# A helical minibinder against a LuxR-family regulator

The target is a two-component transcriptional regulator of the LuxR family from Actinomycetes, and the sequence used may cover only part of the protein.

Target sequence: MTTLRIAAVDDHPALLAGLQLELARLEPSLEFVATAPTVPDLLFQLEGAVPPDVVLLDLRLGDGSRPAGNVAALLAAGSRVLVYTEGREHTPALEALQAGAQGVLLKDRPVATVAEALRAVAAGDTVPSAETAAALQVDETLTSHLSPQERRVLELYAGGMPARSVALRLGVTLETAKSYLKRIRAKYAALDRPAYTRMELYRRAVEDGVLAPLMPPATRGPED

Its site is a largely helical surface where alanines lie among larger nonpolar side chains, with charged residues nearby. The binder, 63 residues long, meets it with two helices.

Starting binder: SRKEEMRRILEAQKATAAAIFRTEYREIRAMGNGPEARELMRRLFDGAGDLMILLNRRLRALD

Predicted starting complex, target first:
């Protein structure tokens, strides 16, 4: 018997309480381990714990967060995501699916249907939703405007290497590596493509095709 | 094949994005709950979301 750990993000706690009670009564193999009004609150609650198998994510949260960001955060924390919402908001639901949510379920569905969907998502299956994806288009990349050394700095640093390690790898001083990072950020800002944070900088590197096959140390070692 | 190699690269990029998210999340959390930390957290979430949409779009285009 496999017990699945479930959490929910919803700022309407009364509606969640009903679902929690019904799941506990009817579906003992599904254990509700946490609820929170926002994704950051849930992540804080679960800090240091084994992540839930599936998170039920509402699209109508009062914190102004976007569905894509919430989905990405939950996936990064190690949970799969099922959208669980009261509205028929097609654009936010599509955004969540595009970011990697495995389905959308309306809150008016019977508890047995919710349990079925939770098991499917936990198993890695997609709960059916209408969606079609368009082909990816890339008009122009910043890489045609970065110097060769700037490109190498971006590739290494955006992939997770600290600036001091980038400096050592490239045979320059730390001050010189930091100077390159400042210039790279300035070039992206001039294109209205900000790259202040490391995540933003990594996004730009991915968009512009700068990345080598080097992997971050936390997941796999570098090749070569 | 080229499709299989591209899929491996895209999945590795998703794994890298997740690792960056976890590191940046911890660093921003350590700053406390002031306005600067909240803005950085919002930018982290937005950036990660946009990147996941991009990577998933590229993965779907292989099929």
């Amino acid at each position: 018997m496999t017990t699945l750990r479930i959490a929910a993000v919803d700022d309407h706690p009364a509606l969640l309480a009903g679902l929690q009670l019904e799941l506990a009564r009817l579906e003992p193999s599904l254990e509700f381990v946490a609820t929170a009004p926002t994704v950051p609150d849930l992540l804080f609650q679960l800090e240091g714990a084994v992540p839930p198998d599936v998170v039920l994510l509402d699209l109508r949260l009062g914190d102004g967060s976007r569905p894509a960001g919430n989905v990405a955060a939950l996936l990064a924390a190690g949970s799969r995501v099922l959208v669980y919402t009261e509205g028929r908001e097609h654009t936010p639901a599509l955004e969540a699916l595009q970011a990697g949510a495995q389905g959308v379920l309306l809150k008016d569905r019977p508890v047995a249907t919710v349990a079925e969907a939770l098991r499917a998502v936990a198993a890695g299956d997609t709960v059916p939703s209408a969606e079609t994806a368009a082909a990816l288009q890339v008009d122009e990349t910043l890489t045609s405007h970065l110097s060769p050394q700037e490109r190498r700095v971006l590739e290494l640093y955006a992939g997770g290497m600290p600036a001091r390690s980038v400096a050592l790898r490239l045979g320059v001083t730390l001050e010189t590596a930091k100077s390159y990072l400042k210039r790279i950020r300035a070039k992206y800002a001039a294109l209205d493509r900000p790259a202040y944070t490391r995540m933003e900088l990594y996004r730009r590197a991915v968009e512009d095709g700068v990345l080598a096959p080097l992997m971050p140390p936390a997941t796999r070692g570098p090749e070569d | 094949s080229r499709k299989e190699e591209m899929r491996r690269i895209l999945e590795a990029q998703k794994a890298t994005a997740a690792a960056i998210f976890r590191t940046e999340y911890r660093e921003i959390r350590a700053m406390g709950n002031g306005p600067e930390a909240r803005e950085l957290m919002r930018r982290l979430f937005d950036g990660a979301g946009d990147l996941m949409i991009l990577l998933n779009r590229r993965l779907r285009a292989l099929d």

At the outset, binder helix 1 rests against target Leu43, Ala73 and Ala76, while helix 2 crosses target Pro40, Arg66, Ala72 and Ala99. Both also reach the region around target Met199 and Tyr202. Below, target residues are labelled as such, and all others belong to the binder.

Nothing here is measured: the structures are computed, and each effect on binding is a prediction drawn from the modelled interface. Each round alters the current lead, the best design so far, and is judged against it.

## Position 57 and the face of helix 1

In round 1, variant p.Arg57Lys is annotated as roughly preserving predicted affinity. Arg57, late in helix 2, lies against target Leu136, whereas lysine keeps the charge but finds no lasting partner. That contact therefore seems to contribute little. The starting design remains the current lead.

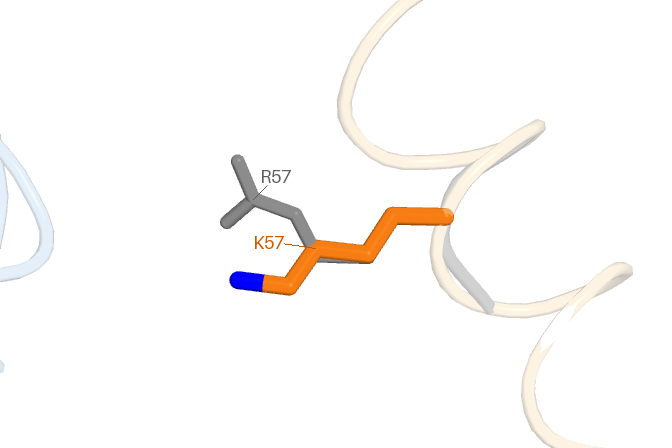
Close-up of p.Arg57Lys with the old binder laid onto the new pose, the old side chain gray and the new one orange; target residues, otherwise blue, are too distant to be drawn. Only one of the repeated predictions is pictured each time, with dashes for its possible hydrogen bonds; the text follows the consensus of the predictions, so the two can differ.

Round 2 pairs p.Ala18Tyr with p.Tyr25Phe, and by the model's reckoning the variant is a stronger binder than the current lead. On helix 1, Ala18 reaches only target Ala76, while tyrosine also covers target Leu75. Phe25, lacking tyrosine's hydroxyl, keeps target Leu43 and adds target Pro40. Both changes plausibly bury more nonpolar surface, though their shares cannot be separated. Both are carried forward.

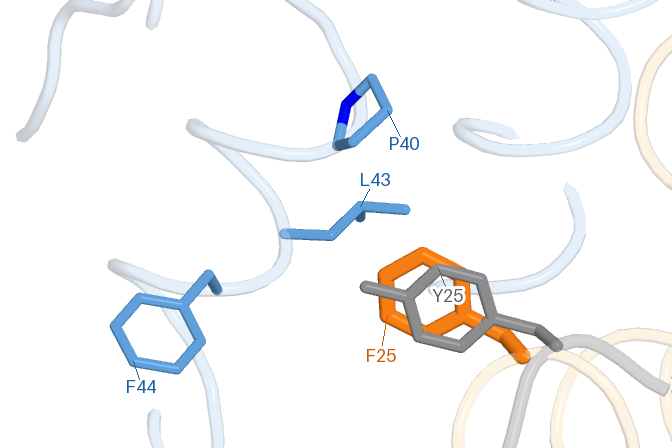
Close-up of p.Tyr25Phe with target Pro40, Leu43 and Phe44.

In round 3, the variant with p.Ile9Val and p.Arg57Asp is predicted to bind the target worse. Shortening Ile9 in helix 1 removes its contact with target Pro213, and the binder shifts. Position 57 has no stable partner in either the current lead or the variant, although reversing its charge could act at a distance. Either change may be responsible, and neither is kept.

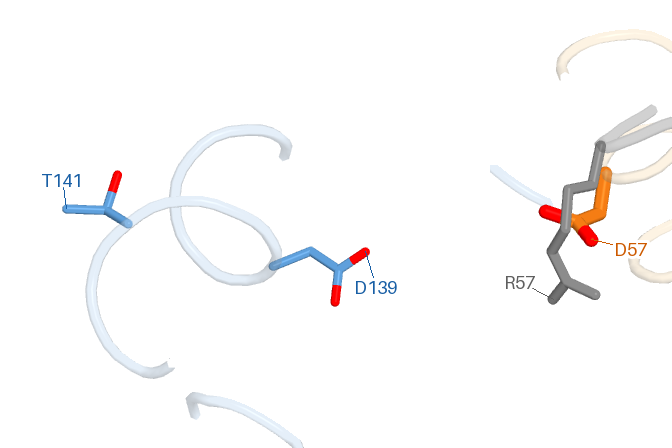
Close-up of p.Arg57Asp with target Asp139 and Thr141.

## The middle of helix 2 and the neighbouring aromatic residues

With p.Asp50Glu and p.Arg57Ala in round 4, the binder is expected to bind far less tightly. Asp50 in helix 2 forms salt bridges with target Arg66 and Arg203; glutamate, a methylene longer, retains only target Arg66. Position 57 stays unengaged, and Arg29 gains packing against target Glu47. The reach of the acid may matter as well as its charge, but the loss of Arg57 cannot be ruled out as a cause. The current lead stands.

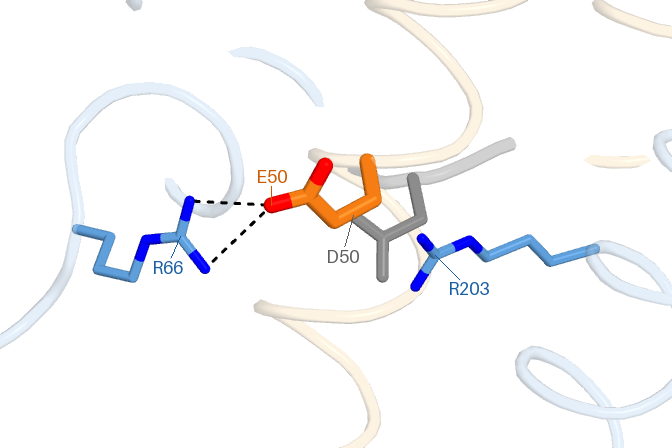
Close-up of p.Asp50Glu with target Arg66 and Arg203.

Round 5 combines p.Phe25Met and p.Leu55Trp, a variant annotated as lowering predicted affinity. Met25 leaves the ring's place on target Pro40 and Leu43 for target Ala73, Ala76 and Ala77. In helix 2, Leu55 grazes target Val206, while tryptophan finds no regular partner. The binder moves, and Arg29 gains a hydrogen bond to the backbone of target Leu43, but Phe21 loses target Ala73, Phe45 loses target Asn70 and Met52 loses target Ala99. The flexible methionine, the bulky tryptophan or both may unsettle the packing. Both are dropped.

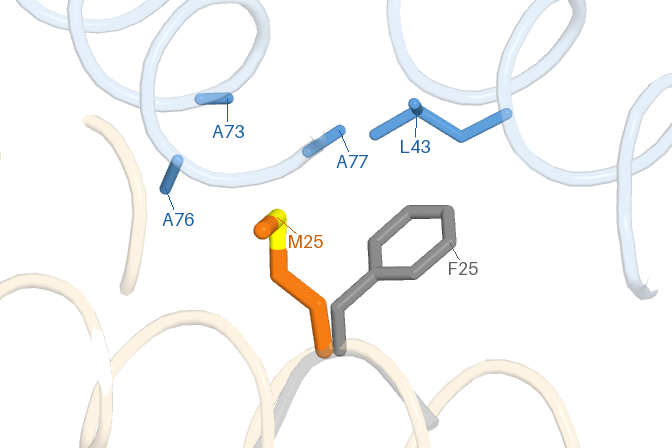
Close-up of p.Phe25Met with target Leu43, Ala73, Ala76 and Ala77, the old binder laid onto the new pose.

Round 6 brings p.Asp50Glu and p.Ile53Met, which by the model's reckoning make a far weaker binder than the current lead. Glu50 pairs with target Arg66 but merely rests against target Arg203. Ile53, a turn along helix 2, sits on target Ala68, Gln98 and Ala99; methionine keeps these and adds target Glu95. The change shared with round 4 casts suspicion on Glu50, though losing isoleucine's branched shape may also cost. Neither is retained.

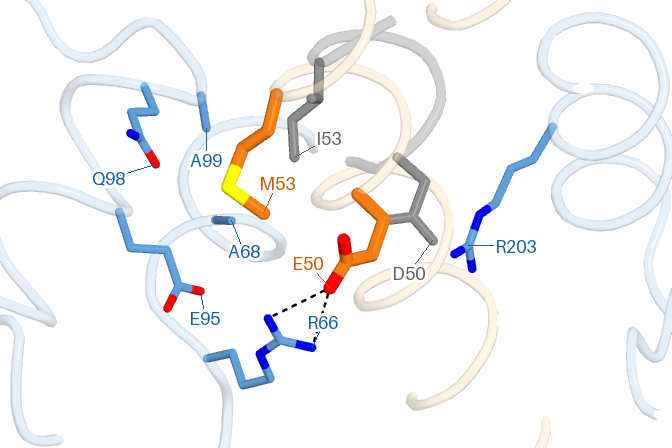
Close-up of p.Ile53Met and p.Asp50Glu with target Arg66, Ala68, Glu95, Gln98, Ala99 and Arg203.

In round 7, the variant with p.Pro35Glu and p.Ala48Leu is predicted to bind the target better. Ala48 only brushes target Ala72 and Met199, whereas leucine settles onto target Ala72, probably filling space above that small side chain. Phe21 gains target Leu43, while Met52 loses target Ala99. Position 35, early in helix 2, has no lasting target contact either way, but replacing proline could affect the helix itself. The changes enter the current lead together.

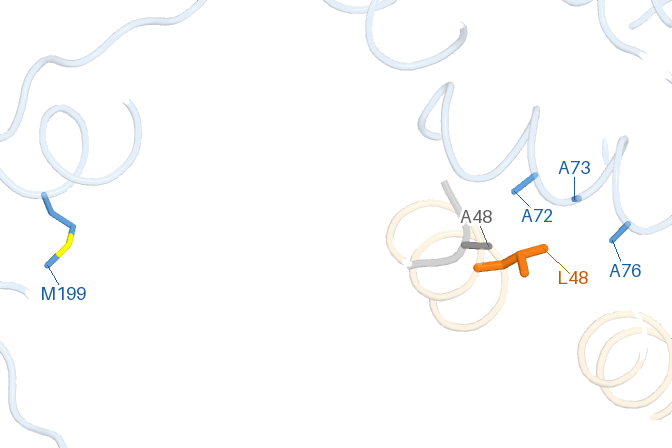
Close-up of p.Ala48Leu with target Ala72, Ala73, Ala76 and Met199.

With p.Phe21Ile and p.Asp50Gln in round 8, binding is expected to be far less tight. In the current lead, Phe21 spans target Leu43, Ala73 and Ala76, and Asp50 pairs with target Arg66. The variant cannot be placed reliably, so its contacts are unknown. Removing both a broad ring and a complementary charge is a plausible cause, and the variant is set aside.

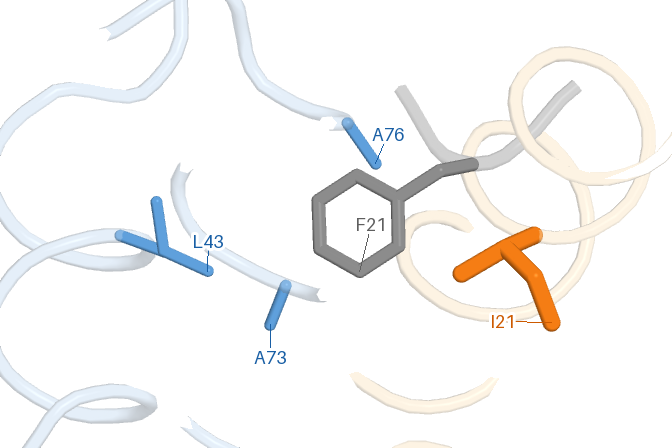
Close-up of p.Phe21Ile with target Leu43, Ala73 and Ala76.

In round 9, the variant carrying p.Met41Arg and p.Asp50Glu is annotated as sharply lowering predicted affinity. Met41 in helix 2 skims target Pro40, while arginine lies against target Pro40 and Phe44. Either acid at position 50 pairs with target Arg66, so the contacts alone do not explain the decline. Glu50 is again the common factor, although a charge beside nonpolar residues may also be unfavourable. The current lead is unchanged.

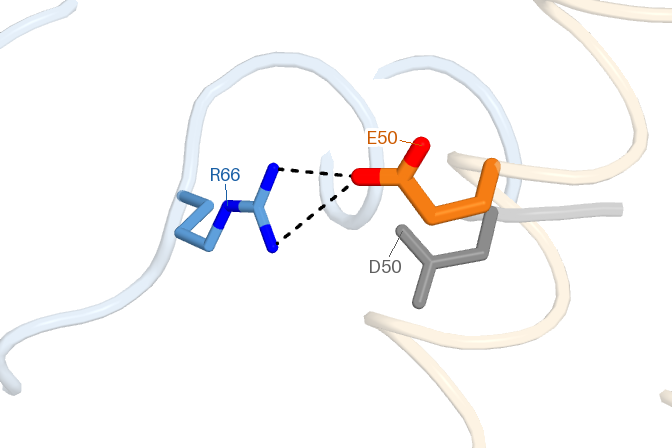
Close-up of p.Asp50Glu with target Arg66.

## The start of helix 1 and the surface around target Arg66

Round 10 makes the single change p.Met6Glu, and the model reckons this variant a stronger binder than the current lead. Neither side chain, early in helix 1, holds a steady contact with the target, though the binder's placement shifts. Direct contacts do not explain the gain; an effect on helix stability or overall charge is conceivable. Glu6 is carried forward.

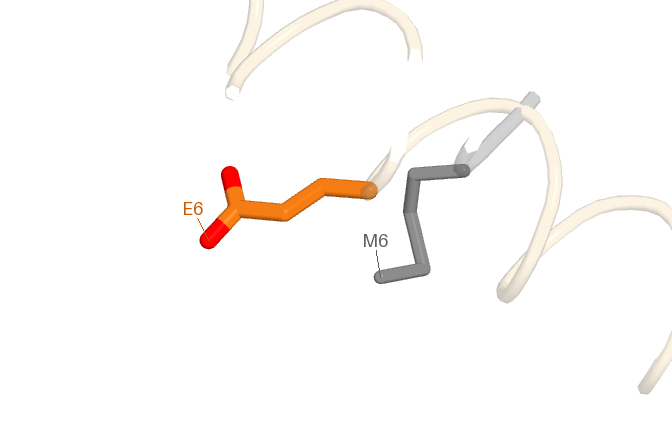
Close-up of p.Met6Glu, with no target residue near enough to be drawn.

In round 11, the variant with p.Leu48Ala and p.Asp50Glu is predicted to bind the target worse. Ala48 scarcely reaches target Ala72, while Glu50 keeps the salt bridge to target Arg66. As the binder moves, Phe25 gains target Phe44, Met52 regains target Ala99 and Phe21 loses target Leu43. This partial reversal of round 7 fits a packing role for Leu48, but Glu50 confounds the comparison. Leu48 and Asp50 stay.

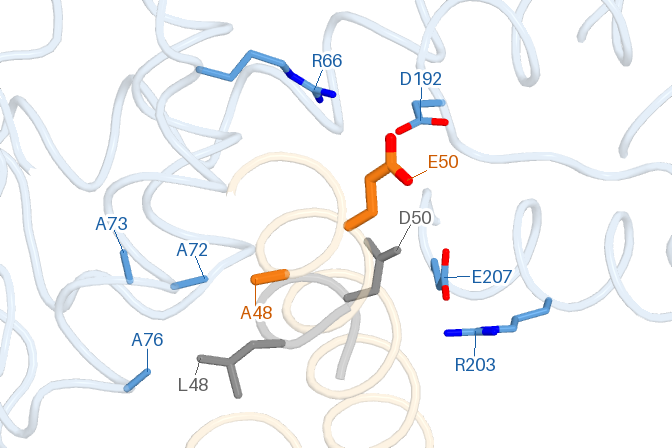
Close-up of p.Asp50Glu and p.Leu48Ala with target residues including Arg66, Ala72, Ala73 and Arg203.

With p.Arg22Val and p.Asp46Trp in round 12, the binder is expected to bind much less tightly. Arg22 in helix 1 donates a hydrogen bond to the backbone of target Ala76, which valine's side chain cannot do and only grazes that residue instead. In helix 2, Asp46 lightly touches target Arg66, whereas tryptophan lies against it, and the binder shifts. The lost hydrogen bond, the lost negative charge near an arginine or the added bulk could each contribute. Neither change is kept.

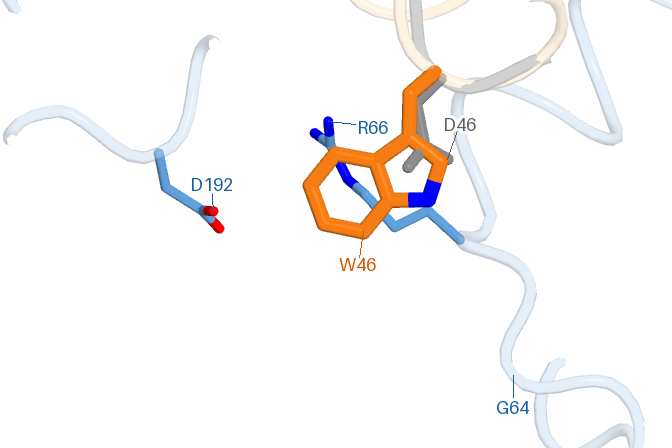
Close-up of p.Asp46Trp with target Gly64, Arg66 and Asp192, the old binder laid onto the new pose.

In round 13, variant p.Ile53Lys is annotated as greatly lowering predicted affinity. Lysine still meets target Ala68, Gln98 and Ala99, but it brings a positive charge close to target Arg66, and the binder is displaced. Here the loss belongs to position 53 alone. Repulsion is a likely reason, and a long, flexible chain may also fit less well than a compact one, as round 6 allows. Ile53 stays.

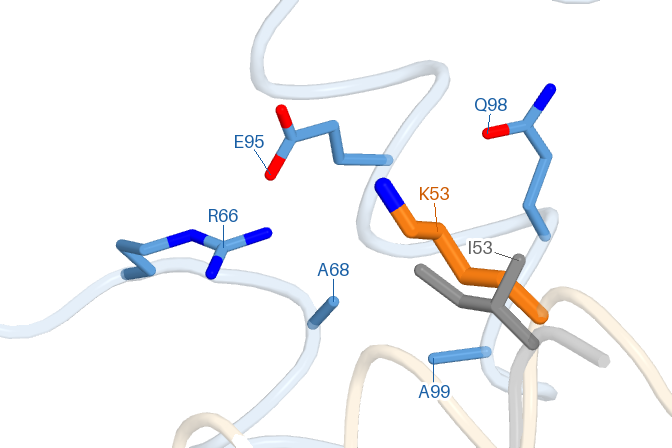
Close-up of p.Ile53Lys with target Arg66, Ala68, Glu95, Gln98 and Ala99.

## The nonpolar faces of both helices

Round 14 introduces p.Phe45Ser, by the model's reckoning about as good a binder as the current lead. Phe45 in helix 2 covers target Val39, Pro40, Gly69 and Ala73, and serine retains only target Gly69. The binder resettles: Phe25 and Asn33 reach target Phe44, Arg38 forms a salt bridge with target Asp41, and Met52 leaves target Ala72. The new contacts may offset the missing ring, so a well-packed residue need not be indispensable. The current lead keeps Phe45.

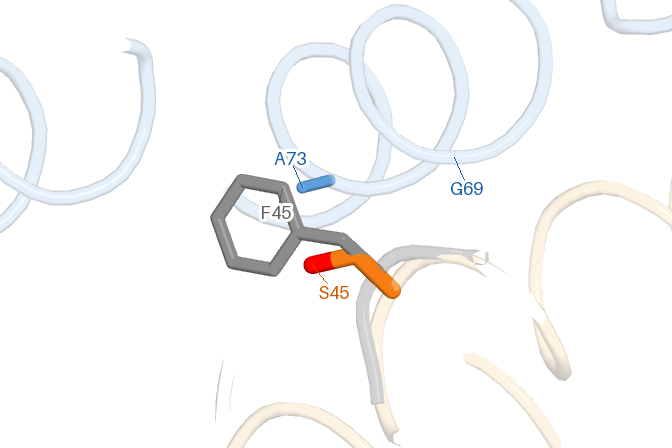
Close-up of p.Phe45Ser with target Gly69 and Ala73, the old binder laid onto the new pose.

In round 15, the variant with p.Phe21Glu and p.Gly49Trp is predicted to bind the target far worse. No trustworthy arrangement emerges, leaving only the old contacts to reason from. Glutamate would put a charge where Phe21 covers target Leu43, Ala73 and Ala76. Gly49 in helix 2 passes just within reach of target Ala68, Gly69 and Ala72, where tryptophan may lack room. Both changes are discarded.

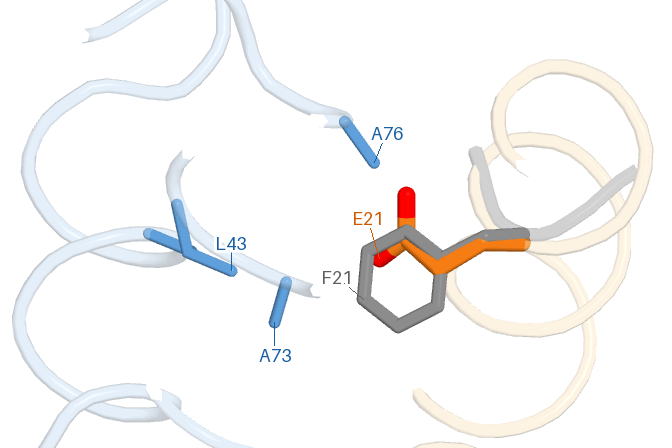
Close-up of p.Phe21Glu with target Leu43, Ala73 and Ala76, the variant laid onto the earlier design's pose.

With p.Ile53Tyr and p.Arg57Asn in round 16, the binder is expected to hold far less tightly. Its placement is again too uncertain to give contacts. Since Arg57 has no regular partner, the likelier cause is that tyrosine overfills isoleucine's place on target Ala68, Gln98 and Ala99, though the pairing leaves this open. The current lead stands.

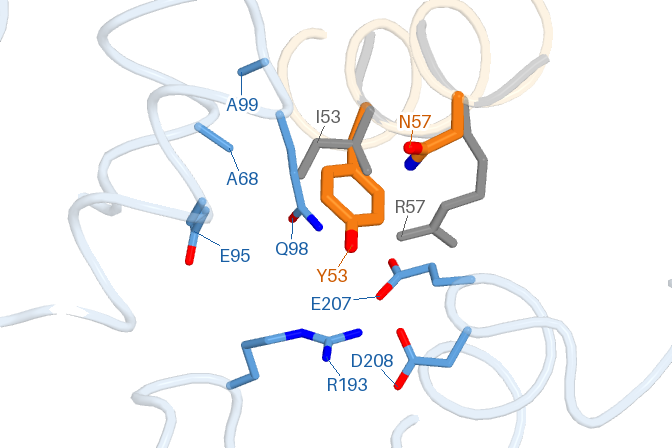
Close-up of p.Ile53Tyr and p.Arg57Asn with target residues including Ala68, Gln98, Ala99 and Glu207, the variant laid onto the earlier design's pose.

Round 17 joins p.Tyr18Trp and p.Arg60Lys in a variant annotated as strongly lowering predicted affinity. Tryptophan meets target Leu75 and Ala76, just as tyrosine does. Near the end of helix 2, Lys60 loses arginine's faint contact with target Gln98, and the binder shifts. These small differences do not explain so large a loss, although the bigger ring might alter how the binder sits. Neither change is adopted.

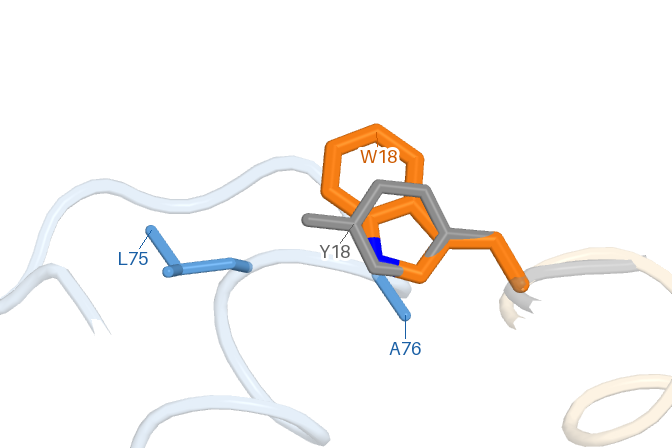
Close-up of p.Tyr18Trp with target Leu75 and Ala76, the old binder laid onto the new pose.

## The interface as a whole

The best design is the lead from round 10, carrying p.Met6Glu, p.Ala18Tyr, p.Tyr25Phe, p.Pro35Glu and p.Ala48Leu. It is predicted to bind far better than the starting design, and its interface is modelled with confidence.

Final binder: SRKEEERRILEAQKATAYAIFRTEFREIRAMGNGEEARELMRRLFDGLGDLMILLNRRLRALD

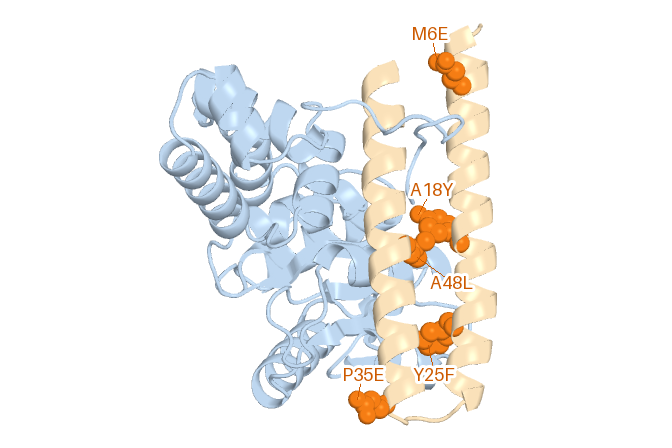
The whole final complex, with the target pale blue, the binder pale orange and side chains that differ from the start as orange spheres.

On helix 1, the predictions favor aromatic rings over the target's nonpolar surface: Tyr18 on target Leu75 and Ala76, Phe21 across target Leu43, Ala73 and Ala76, and Phe25 on target Pro40 and Leu43. Arginines supply the polar links, with Arg22 reaching the backbone of target Ala76 and Arg29 pairing with target Glu47. Away from the interface, Glu6 is favored for reasons that remain unclear.

On helix 2, they favor Leu48 beside Met52 on target Ala72, the short acid Asp50 facing target Arg66, and compact, nonpolar Ile53 on target Ala68, Gln98 and Ala99. Asn56 hydrogen-bonds to the backbone of target Gln98 and Ala99. Phe45 packs broadly yet can give way to serine, and position 57 accepts lysine in the starting design.

The clearest thing to avoid is lysine at position 53, near target Arg66. Glutamate at position 50 is disfavored in every pairing tried, though it never appears alone. More tentatively, because each comes with another change, the predictions argue against losing the rings at positions 21 and 25, removing Arg22, putting methionine or tyrosine at position 53, and placing tryptophan at positions 18, 46, 49 or 55.